Side-chain substitutions in an antibody Fv modelled against a homing endonuclease

The target was a LAGLIDADG homing endonuclease from Littorina saxatilis.

Target sequence: MCQDFPNGSLKVIDRLPQPHNSTSYKEAKTLLQRKKKENWKKRNGDYNPQEDPINKLDRRSQTTIFRLRTGHCGLKKHLKRLGLADDALCECGSEEQTPEHILQNCPHLETIRQKFWQEETSVGAKLWGPADKLRKTADFLATTGLRI

Starting Fv, with its heavy chain (HC) and light chain (LC) each numbered sequentially: VH: EVQLQQSGPELVQPGASVKISCKTSGYNFTNYWTHWVKQSHGKSLEWIGGIRPKDGKTSYKQSFKDKATLTVDKSSSTAYMELNSLTSEDSAVYYCATGAGEYWGQGTLVTVSA VL: DILLTQSPAILSVSPGERVSFSCRASQSVYRLLHWFQQRINGSPRLLIEYANRLQSGIPSRFSGSGSGTDFTLTINSVESEDIADYYCQQQFGFPFTFGSGTKLEIK

Predicted complex (target, then binder):
Amino acid sequence: MCQDFPNGSLKVIDRLPQPHNSTSYKEAKTLLQRKKKENWKKRNGDYNPQEDPINKLDRRSQTTIFRLRTGHCGLKKHLKRLGLADDALCECGSEEQTPEHILQNCPHLETIRQKFWQEETSVGAKLWGPADKLRKTADFLATTGLRI
Amino acid sequence: EVQLQQSGPELVQPGASVKISCKTSGYNFTNYWTHWVKQSHGKSLEWIGGIRPKDGKTSYKQSFKDKATLTVDKSSSTAYMELNSLTSEDSAVYYCATGAGEYWGQGTLVTVSA
Amino acid sequence: DILLTQSPAILSVSPGERVSFSCRASQSVYRLLHWFQQRINGSPRLLIEYANRLQSGIPSRFSGSGSGTDFTLTINSVESEDIADYYCQQQFGFPFTFGSGTKLEIK
């Protein structure tokens, strides 16, 4: 789900959207709009921002889901693209550290994923599902302590 | 109620093998790793390894790769650890535990007689 | 392997005192750090998972804090039943590792 953002921005992603931080928010919102349209169309036809379940989340959770959907996040694939990490490889050694890797595949996170998702759950459901599933994904990220 | 019931204490001679069982109930055994932990008398806890029952994937601490073998029987929801070529340094209490350590077995004392 | 250093090795306090246990990791484990209590002759018991999440059934006098490399377990008013060994464990990277433990004694 996380895509490379080719603009080569040198700003560290840890200055994440705040009230009135329009530059970072605008960039994330633009990328998110593109991704939302593509995924929503697959499931539901044309994307309608007013019906996006992300709107029902608190601000912190919205920010988390936003970053995971867009890939503008503090994970190593994005950080490498910005020149802030030496490689994109997850500390687990098996794959690049992307939102999908964190949510589905990373063996270091297997135990905590099983605590949050007892049944097989797709990336789509985790990032584009109903508000209760989005809250669970946001809570998962907060519980791991990964900074995105 | 979640339970992890381990097999009873073992008194064995050097060079022998022992297989410890950890019978689980009260949760979906196949969905969670089972971990094994060694505790020598008066010493700290030491992670031996873990097994994912769904597909049998294992991970071991390097020092135990040639000592311990972890297996599962999904039909009986039971995890096993076999310790081979026992020496007096293997005398310890061995525990099985769920994922994050939410539940532990009661421990199995293994004594390797000199 | 990720080394967990617990300090001090022994804490000796009076009933009702506030006590803190330290655990330091040799590299970031984010919040994938758990705290266990082990009473004499007992199995380990999970107190705090993921740095600060109190397990069901654990008294509220226990709390955890920290992220990254520095973690603290706190008992805000020690009781006699808290006499035990306390261990931290990281589950960020295989092999999972434990600290060497801190023994809590009550004067």

Every structure and binding outcome described here was computed rather than measured.

Round 1. With HC p.Asn31Arg in CDR-H1 and HC p.Ala100Thr in CDR-H3, the binder was predicted to associate about as readily as the starting design, which remained the running best. Arg31 kept the hydrogen bonds to target Gln114 and Gln118, packed against both and reached the Trp117 backbone. Thr100, like alanine, only grazed the target. Packing losses at HC Trp33 and LC Glu49 may have offset the gains.

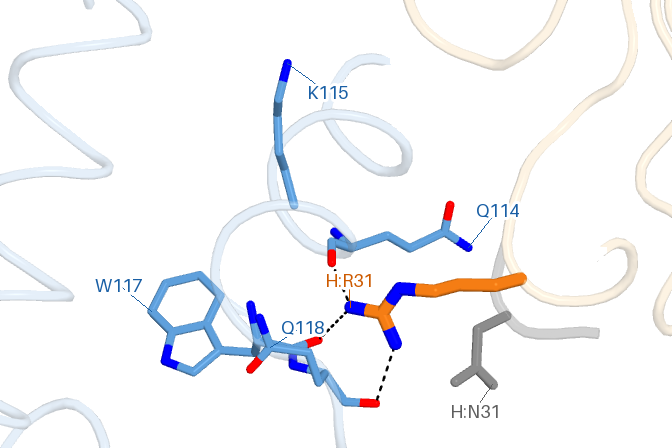
HC p.Asn31Arg beside target Gln114, Lys115, Trp117 and Gln118, with the old side chain gray, the new one orange and target residues blue. The close-ups each come from a single predicted structure, whose polar contacts are dashed; the text counts only contacts that most of the models share.

Round 2. LC p.Tyr50Gln, in CDR-L2, was judged highly unfavorable for predicted binding and was discarded. Tyrosine had rested against target Ile112 and Thr143, whereas the variant had no reliable docking position. A flexible, polar glutamine probably could not replace the flat ring.

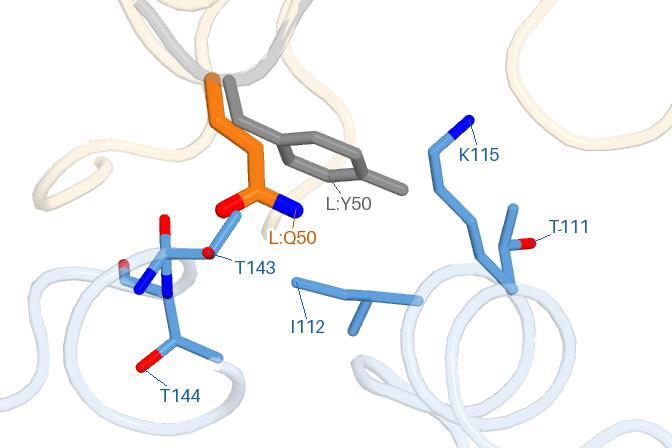
LC p.Tyr50Gln laid onto the earlier design's pose, near target Ile112, Lys115 and Thr143.

Round 3. With HC p.Gly99Tyr in CDR-H3 and LC p.Leu32Thr in CDR-L1, the modelled association was far weaker than in the running best. Gly99 had skimmed target Thr111 and Leu32 had packed against target Thr144, but the variant could not be placed confidently. Crowding by tyrosine or lost hydrophobic contact could each have been responsible, and both substitutions were dropped.

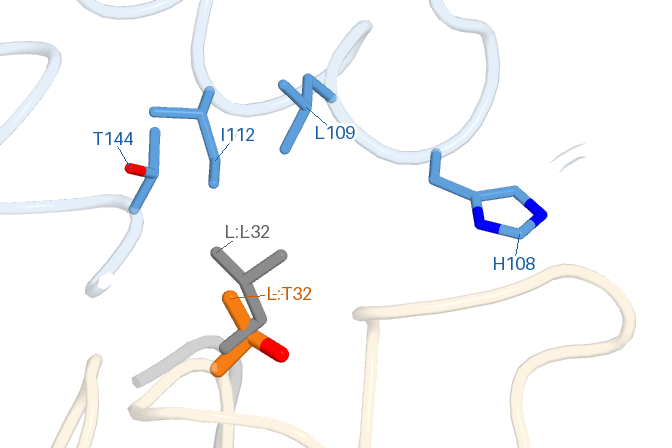
LC p.Leu32Thr near target His108, Leu109, Ile112 and Thr144.

Round 4. HC p.Tyr32Trp, in CDR-H1, left the binder about as sticky as before in the prediction. The larger ring kept the packing against target Gln114 and extended it to Lys115. The site apparently tolerated either aromatic residue, and tyrosine stayed.

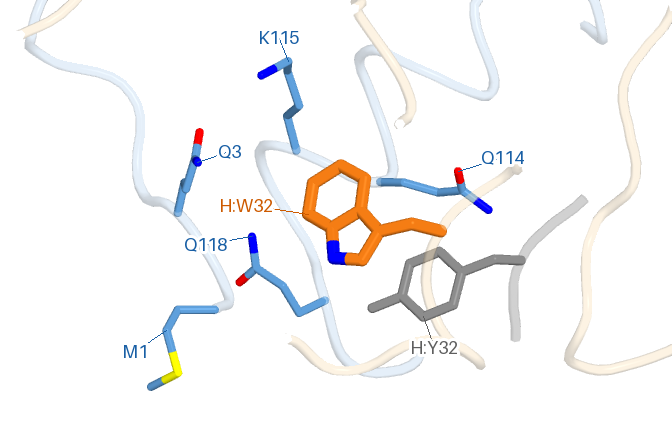
HC p.Tyr32Trp near target Gln114, Lys115 and Gln118.

Round 5. The variant carrying HC p.Ala100Pro in CDR-H3 and LC p.Arg31Trp in CDR-L1 was predicted to be a much weaker binder and was set aside. Ala100 had lain just within reach of target Thr111, while Arg31 had packed against target Thr144 and Gly145 and formed a backbone-to-backbone hydrogen bond with Thr144. No dependable pose emerged. Proline may have distorted its loop, or tryptophan may have fitted poorly.

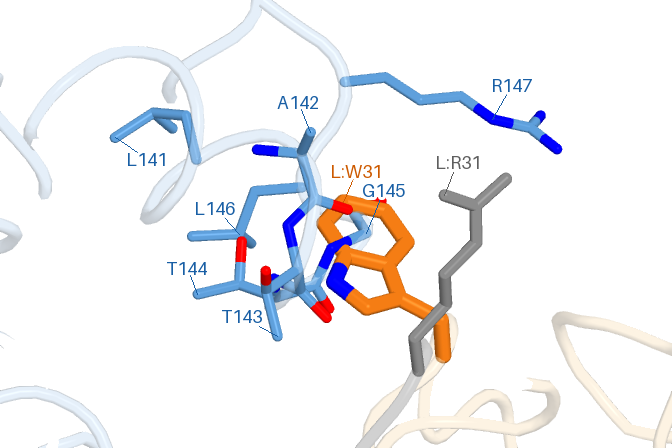
LC p.Arg31Trp laid onto the earlier design's pose, near target Thr144, Gly145 and Leu146.

Round 6. With LC p.Tyr50Trp, the binder was expected to associate far less readily than the running best, so tyrosine was kept. The fit against target Ile112 and Thr143 gave way to an uncertain pose. Taken with round 2, this suggested that the site needed tyrosine's particular size and shape, beyond aromatic character alone.

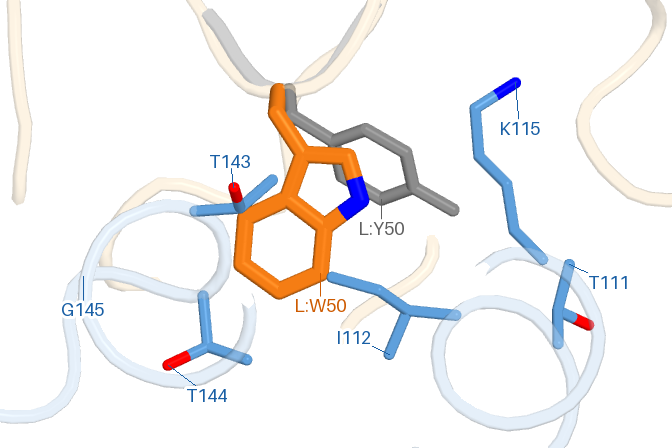
LC p.Tyr50Trp laid onto the earlier design's pose, near target Ile112, Thr143 and Thr144.

Round 7. For HC p.Arg52Gln in CDR-H2 with LC p.Phe92Met in CDR-L3, the computed effect on binding was strongly unfavorable, and neither was retained. Arg52 had formed a salt bridge with target Glu110, which neutral glutamine cannot do. Phe92 had packed against target Glu91 and hydrogen-bonded through its backbone to His108. The variant lacked a trustworthy pose, and the two effects could not be separated.

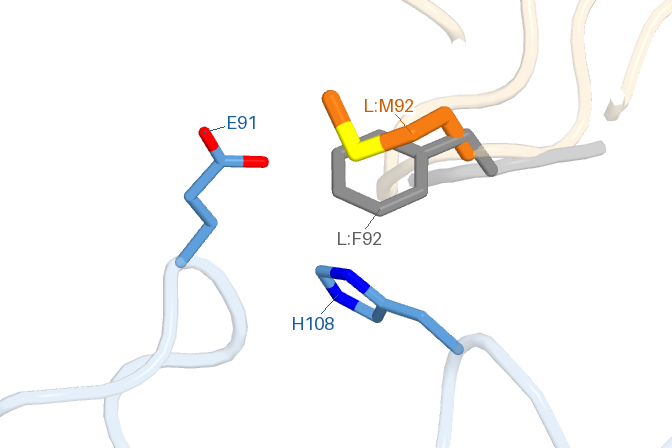
LC p.Phe92Met near target Glu91 and His108.

Round 8. With HC p.Gly99Ser, the predicted association was stronger, and this variant became the running best. Where glycine had only brushed target Thr111, serine packed against Lys115. HC Tyr32 moved from target Gln114 to Lys115 and Gln118, and HC Asn31 also packed against Gln118. LC Glu49 lost its packing on Lys115, and LC Phe92 its hydrogen bond to His108. A small side chain plausibly filled a gap and steadied the loop.

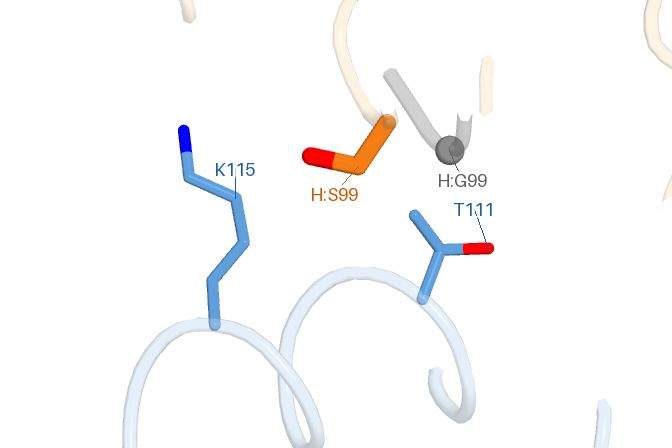
HC p.Gly99Ser near target Thr111 and Lys115.

Round 9. LC p.Phe92Leu made the binder far less sticky in the prediction and was rejected. Phenylalanine had been lying against target His108, and with leucine no convincing complex formed. Together with the methionine variant of round 7, this suggested that hydrophobicity could not stand in for the ring.

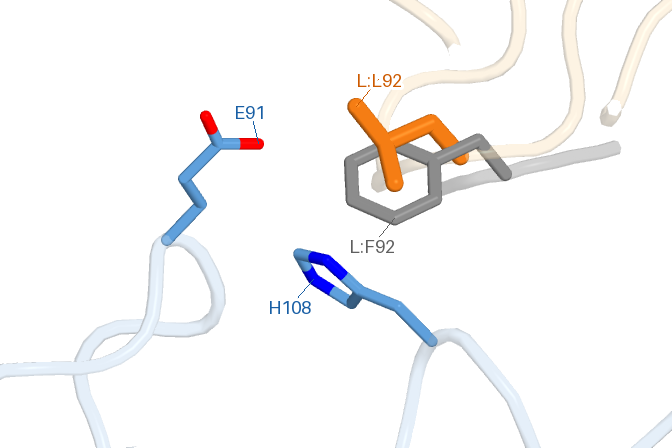
LC p.Phe92Leu near target Glu91 and His108.

Round 10. The LC p.Tyr30Asn variant, altered in CDR-L1, was modelled as a much weaker binder and was not kept. Tyrosine had hydrogen-bonded to target Glu91 and packed against Glu91, Gly145 and Leu146. Asparagine touched only Gly145, probably being too short to span them. The pose shifted, undoing the packing that HC Asn31 and Tyr32 had gained in round 8.

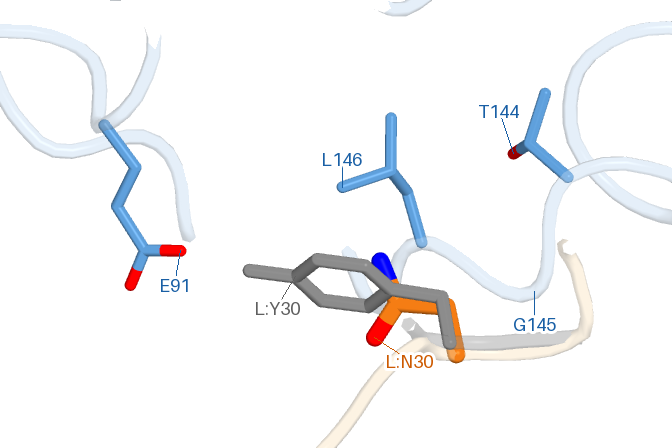
LC p.Tyr30Asn near target Glu91, Gly145 and Leu146.

Round 11. With HC p.Gly101Phe in CDR-H3, the binder was predicted to associate less readily than the running best, and glycine stayed. Neither residue touched the target consistently, so any effect was presumably indirect, perhaps through loop shape. HC Trp33 gained a hydrogen bond to target Glu110, but HC Asn31 and Tyr32 again lost their round 8 packing.

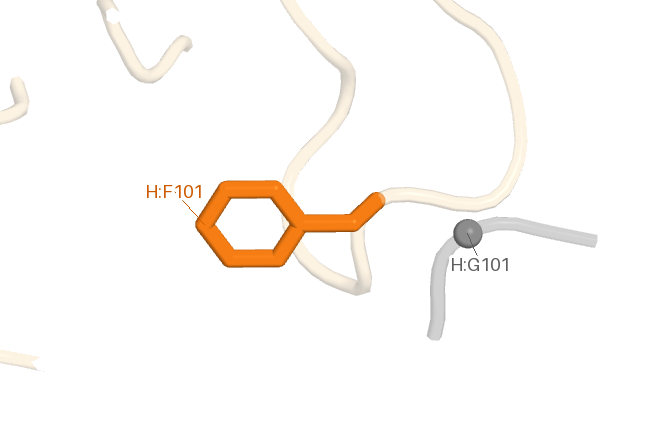
HC p.Gly101Phe, with no target residue close enough to be drawn.

Round 12. HC p.Trp33Arg, in CDR-H1, was rated unfavorable for predicted binding and was dropped. Tryptophan had covered target Glu110, Thr111 and Gln114, whereas arginine offered only a salt bridge to Glu110. HC Lys57 meanwhile lost its own bridge to that glutamate. The binder seemed to have surrendered broad packing merely to exchange one charge partner for another.

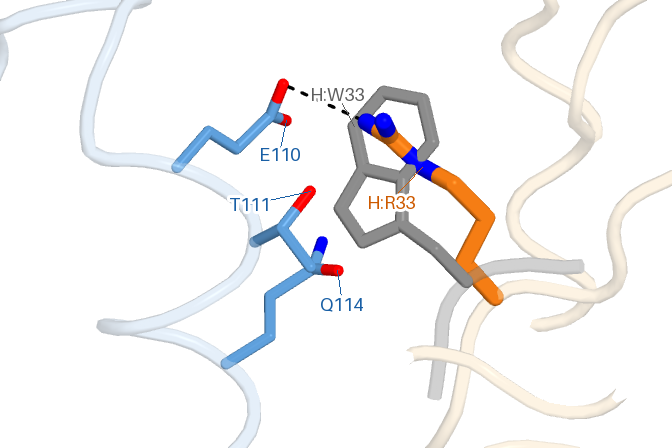
HC p.Trp33Arg near target Glu110, Thr111 and Gln114.

Round 13. With HC p.Ser99Ala and LC p.Tyr50Met, the computed association was far weaker, and the running best stood. Ser99 had packed against target Lys115, and Tyr50 against Ile112 and Thr143, but the variant's placement was uncertain. Rounds 2 and 6 made the loss of tyrosine the likelier cause, although alanine may have contributed.

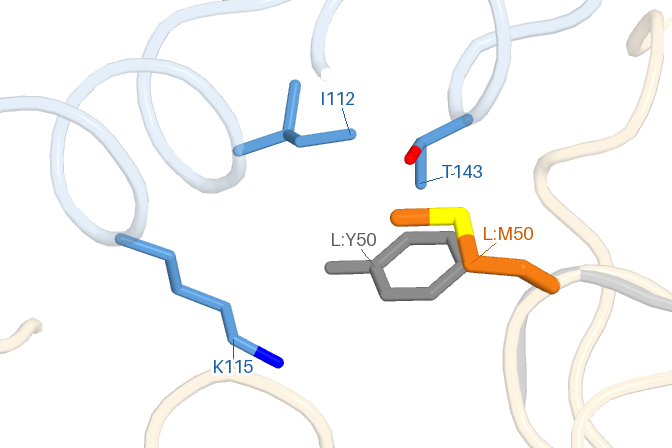
LC p.Tyr50Met laid onto the earlier design's pose, near target Ile112, Lys115 and Thr143.

Round 14. LC p.Arg31Leu with LC p.Phe96His, the latter in CDR-L3, rendered the binder stickier in the prediction, and both entered the running best. Leu31 preserved the backbone hydrogen bond to target Thr144 and packed against Thr144 and Gly145, where arginine had by then been packing against Gly145 alone. His96, like phenylalanine, scarcely reached target Thr111. HC Arg52 also gained packing against target Gln114, while HC Lys57 lost packing against Glu110. Leucine's compact, nonpolar shape may have helped, but neither substitution was tested alone.

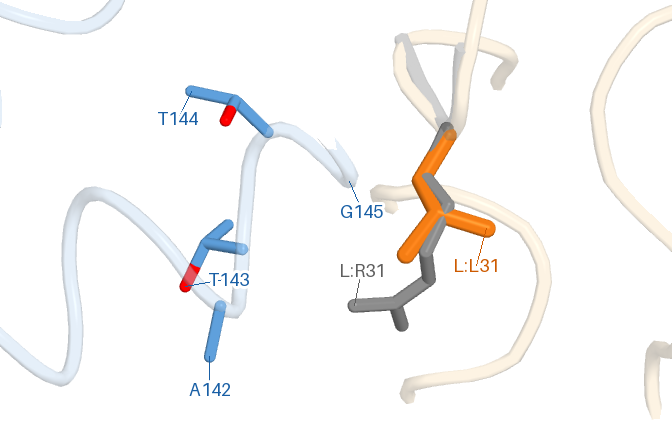
LC p.Arg31Leu near target Thr143, Thr144 and Gly145.

Round 15. The LC p.Phe94Leu variant, altered in CDR-L3, was predicted to be a stronger binder and became the running best. Phenylalanine had been making only marginal contact with target Pro107, whereas leucine packed against Pro107 and His108. HC Trp33 gained a hydrogen bond to the target Glu110 backbone, and LC Leu32 reached target Ile112. The smaller, branched side chain probably let the surfaces settle closer together.

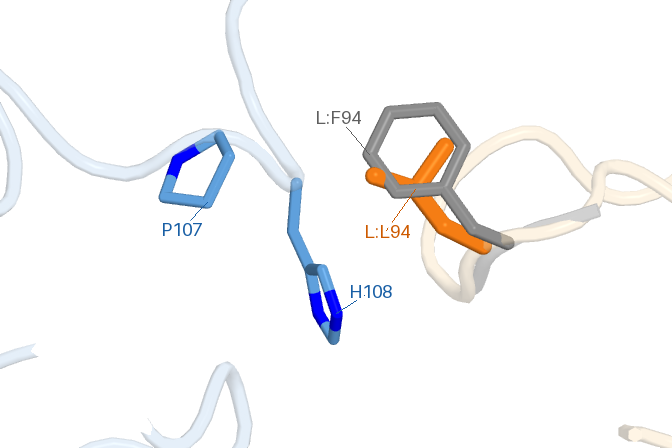
LC p.Phe94Leu near target Pro107 and His108.

The best design overall carried HC p.Gly99Ser, LC p.Arg31Leu, LC p.Phe94Leu and LC p.Phe96His. It had a confidently modelled interface and was predicted to bind far better than the starting design.

Final sequence: VH: EVQLQQSGPELVQPGASVKISCKTSGYNFTNYWTHWVKQSHGKSLEWIGGIRPKDGKTSYKQSFKDKATLTVDKSSSTAYMELNSLTSEDSAVYYCATSAGEYWGQGTLVTVSA VL: DILLTQSPAILSVSPGERVSFSCRASQSVYLLLHWFQQRINGSPRLLIEYANRLQSGIPSRFSGSGSGTDFTLTINSVESEDIADYYCQQQFGLPHTFGSGTKLEIK

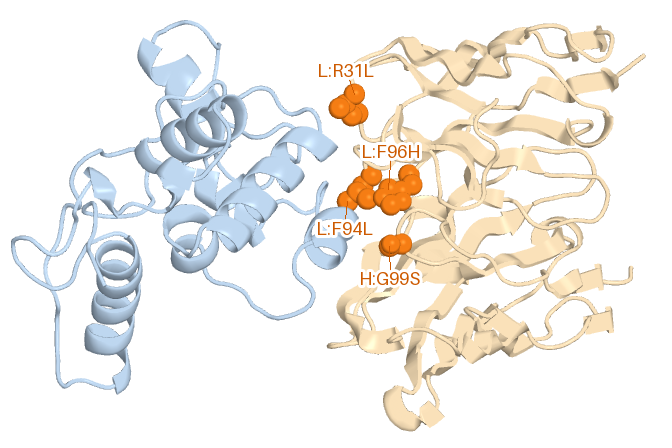
The whole final complex, with the target pale blue, the binder pale orange and side chains that differ from the start as orange spheres.

Against this target, the predictions favored aromatic residues at LC Tyr50 (on target Ile112 and Thr143), LC Tyr30 (on Glu91, Gly145 and Leu146), LC Phe92 (on Glu91, His108 and Leu109) and HC Trp33 (on Glu110, Thr111 and Gln114). Complementary charges accompanied them in the final model: HC Arg52 and Lys57 paired with target Glu110, HC Lys54 with Glu119, LC Arg53 with Asp139, and HC Glu102 and LC Glu49 with Lys115. Most of these pairs were never varied.

The predictions also favored a small serine at HC 99 near target Lys115, leucine at LC 94 against Pro107 and His108 and, less certainly, leucine at LC 31 against Thr144 and Gly145. They gave no reward for enlarging HC 31 or 32, and argued against replacing any of the four aromatic residues above or putting a bulky ring at HC 101.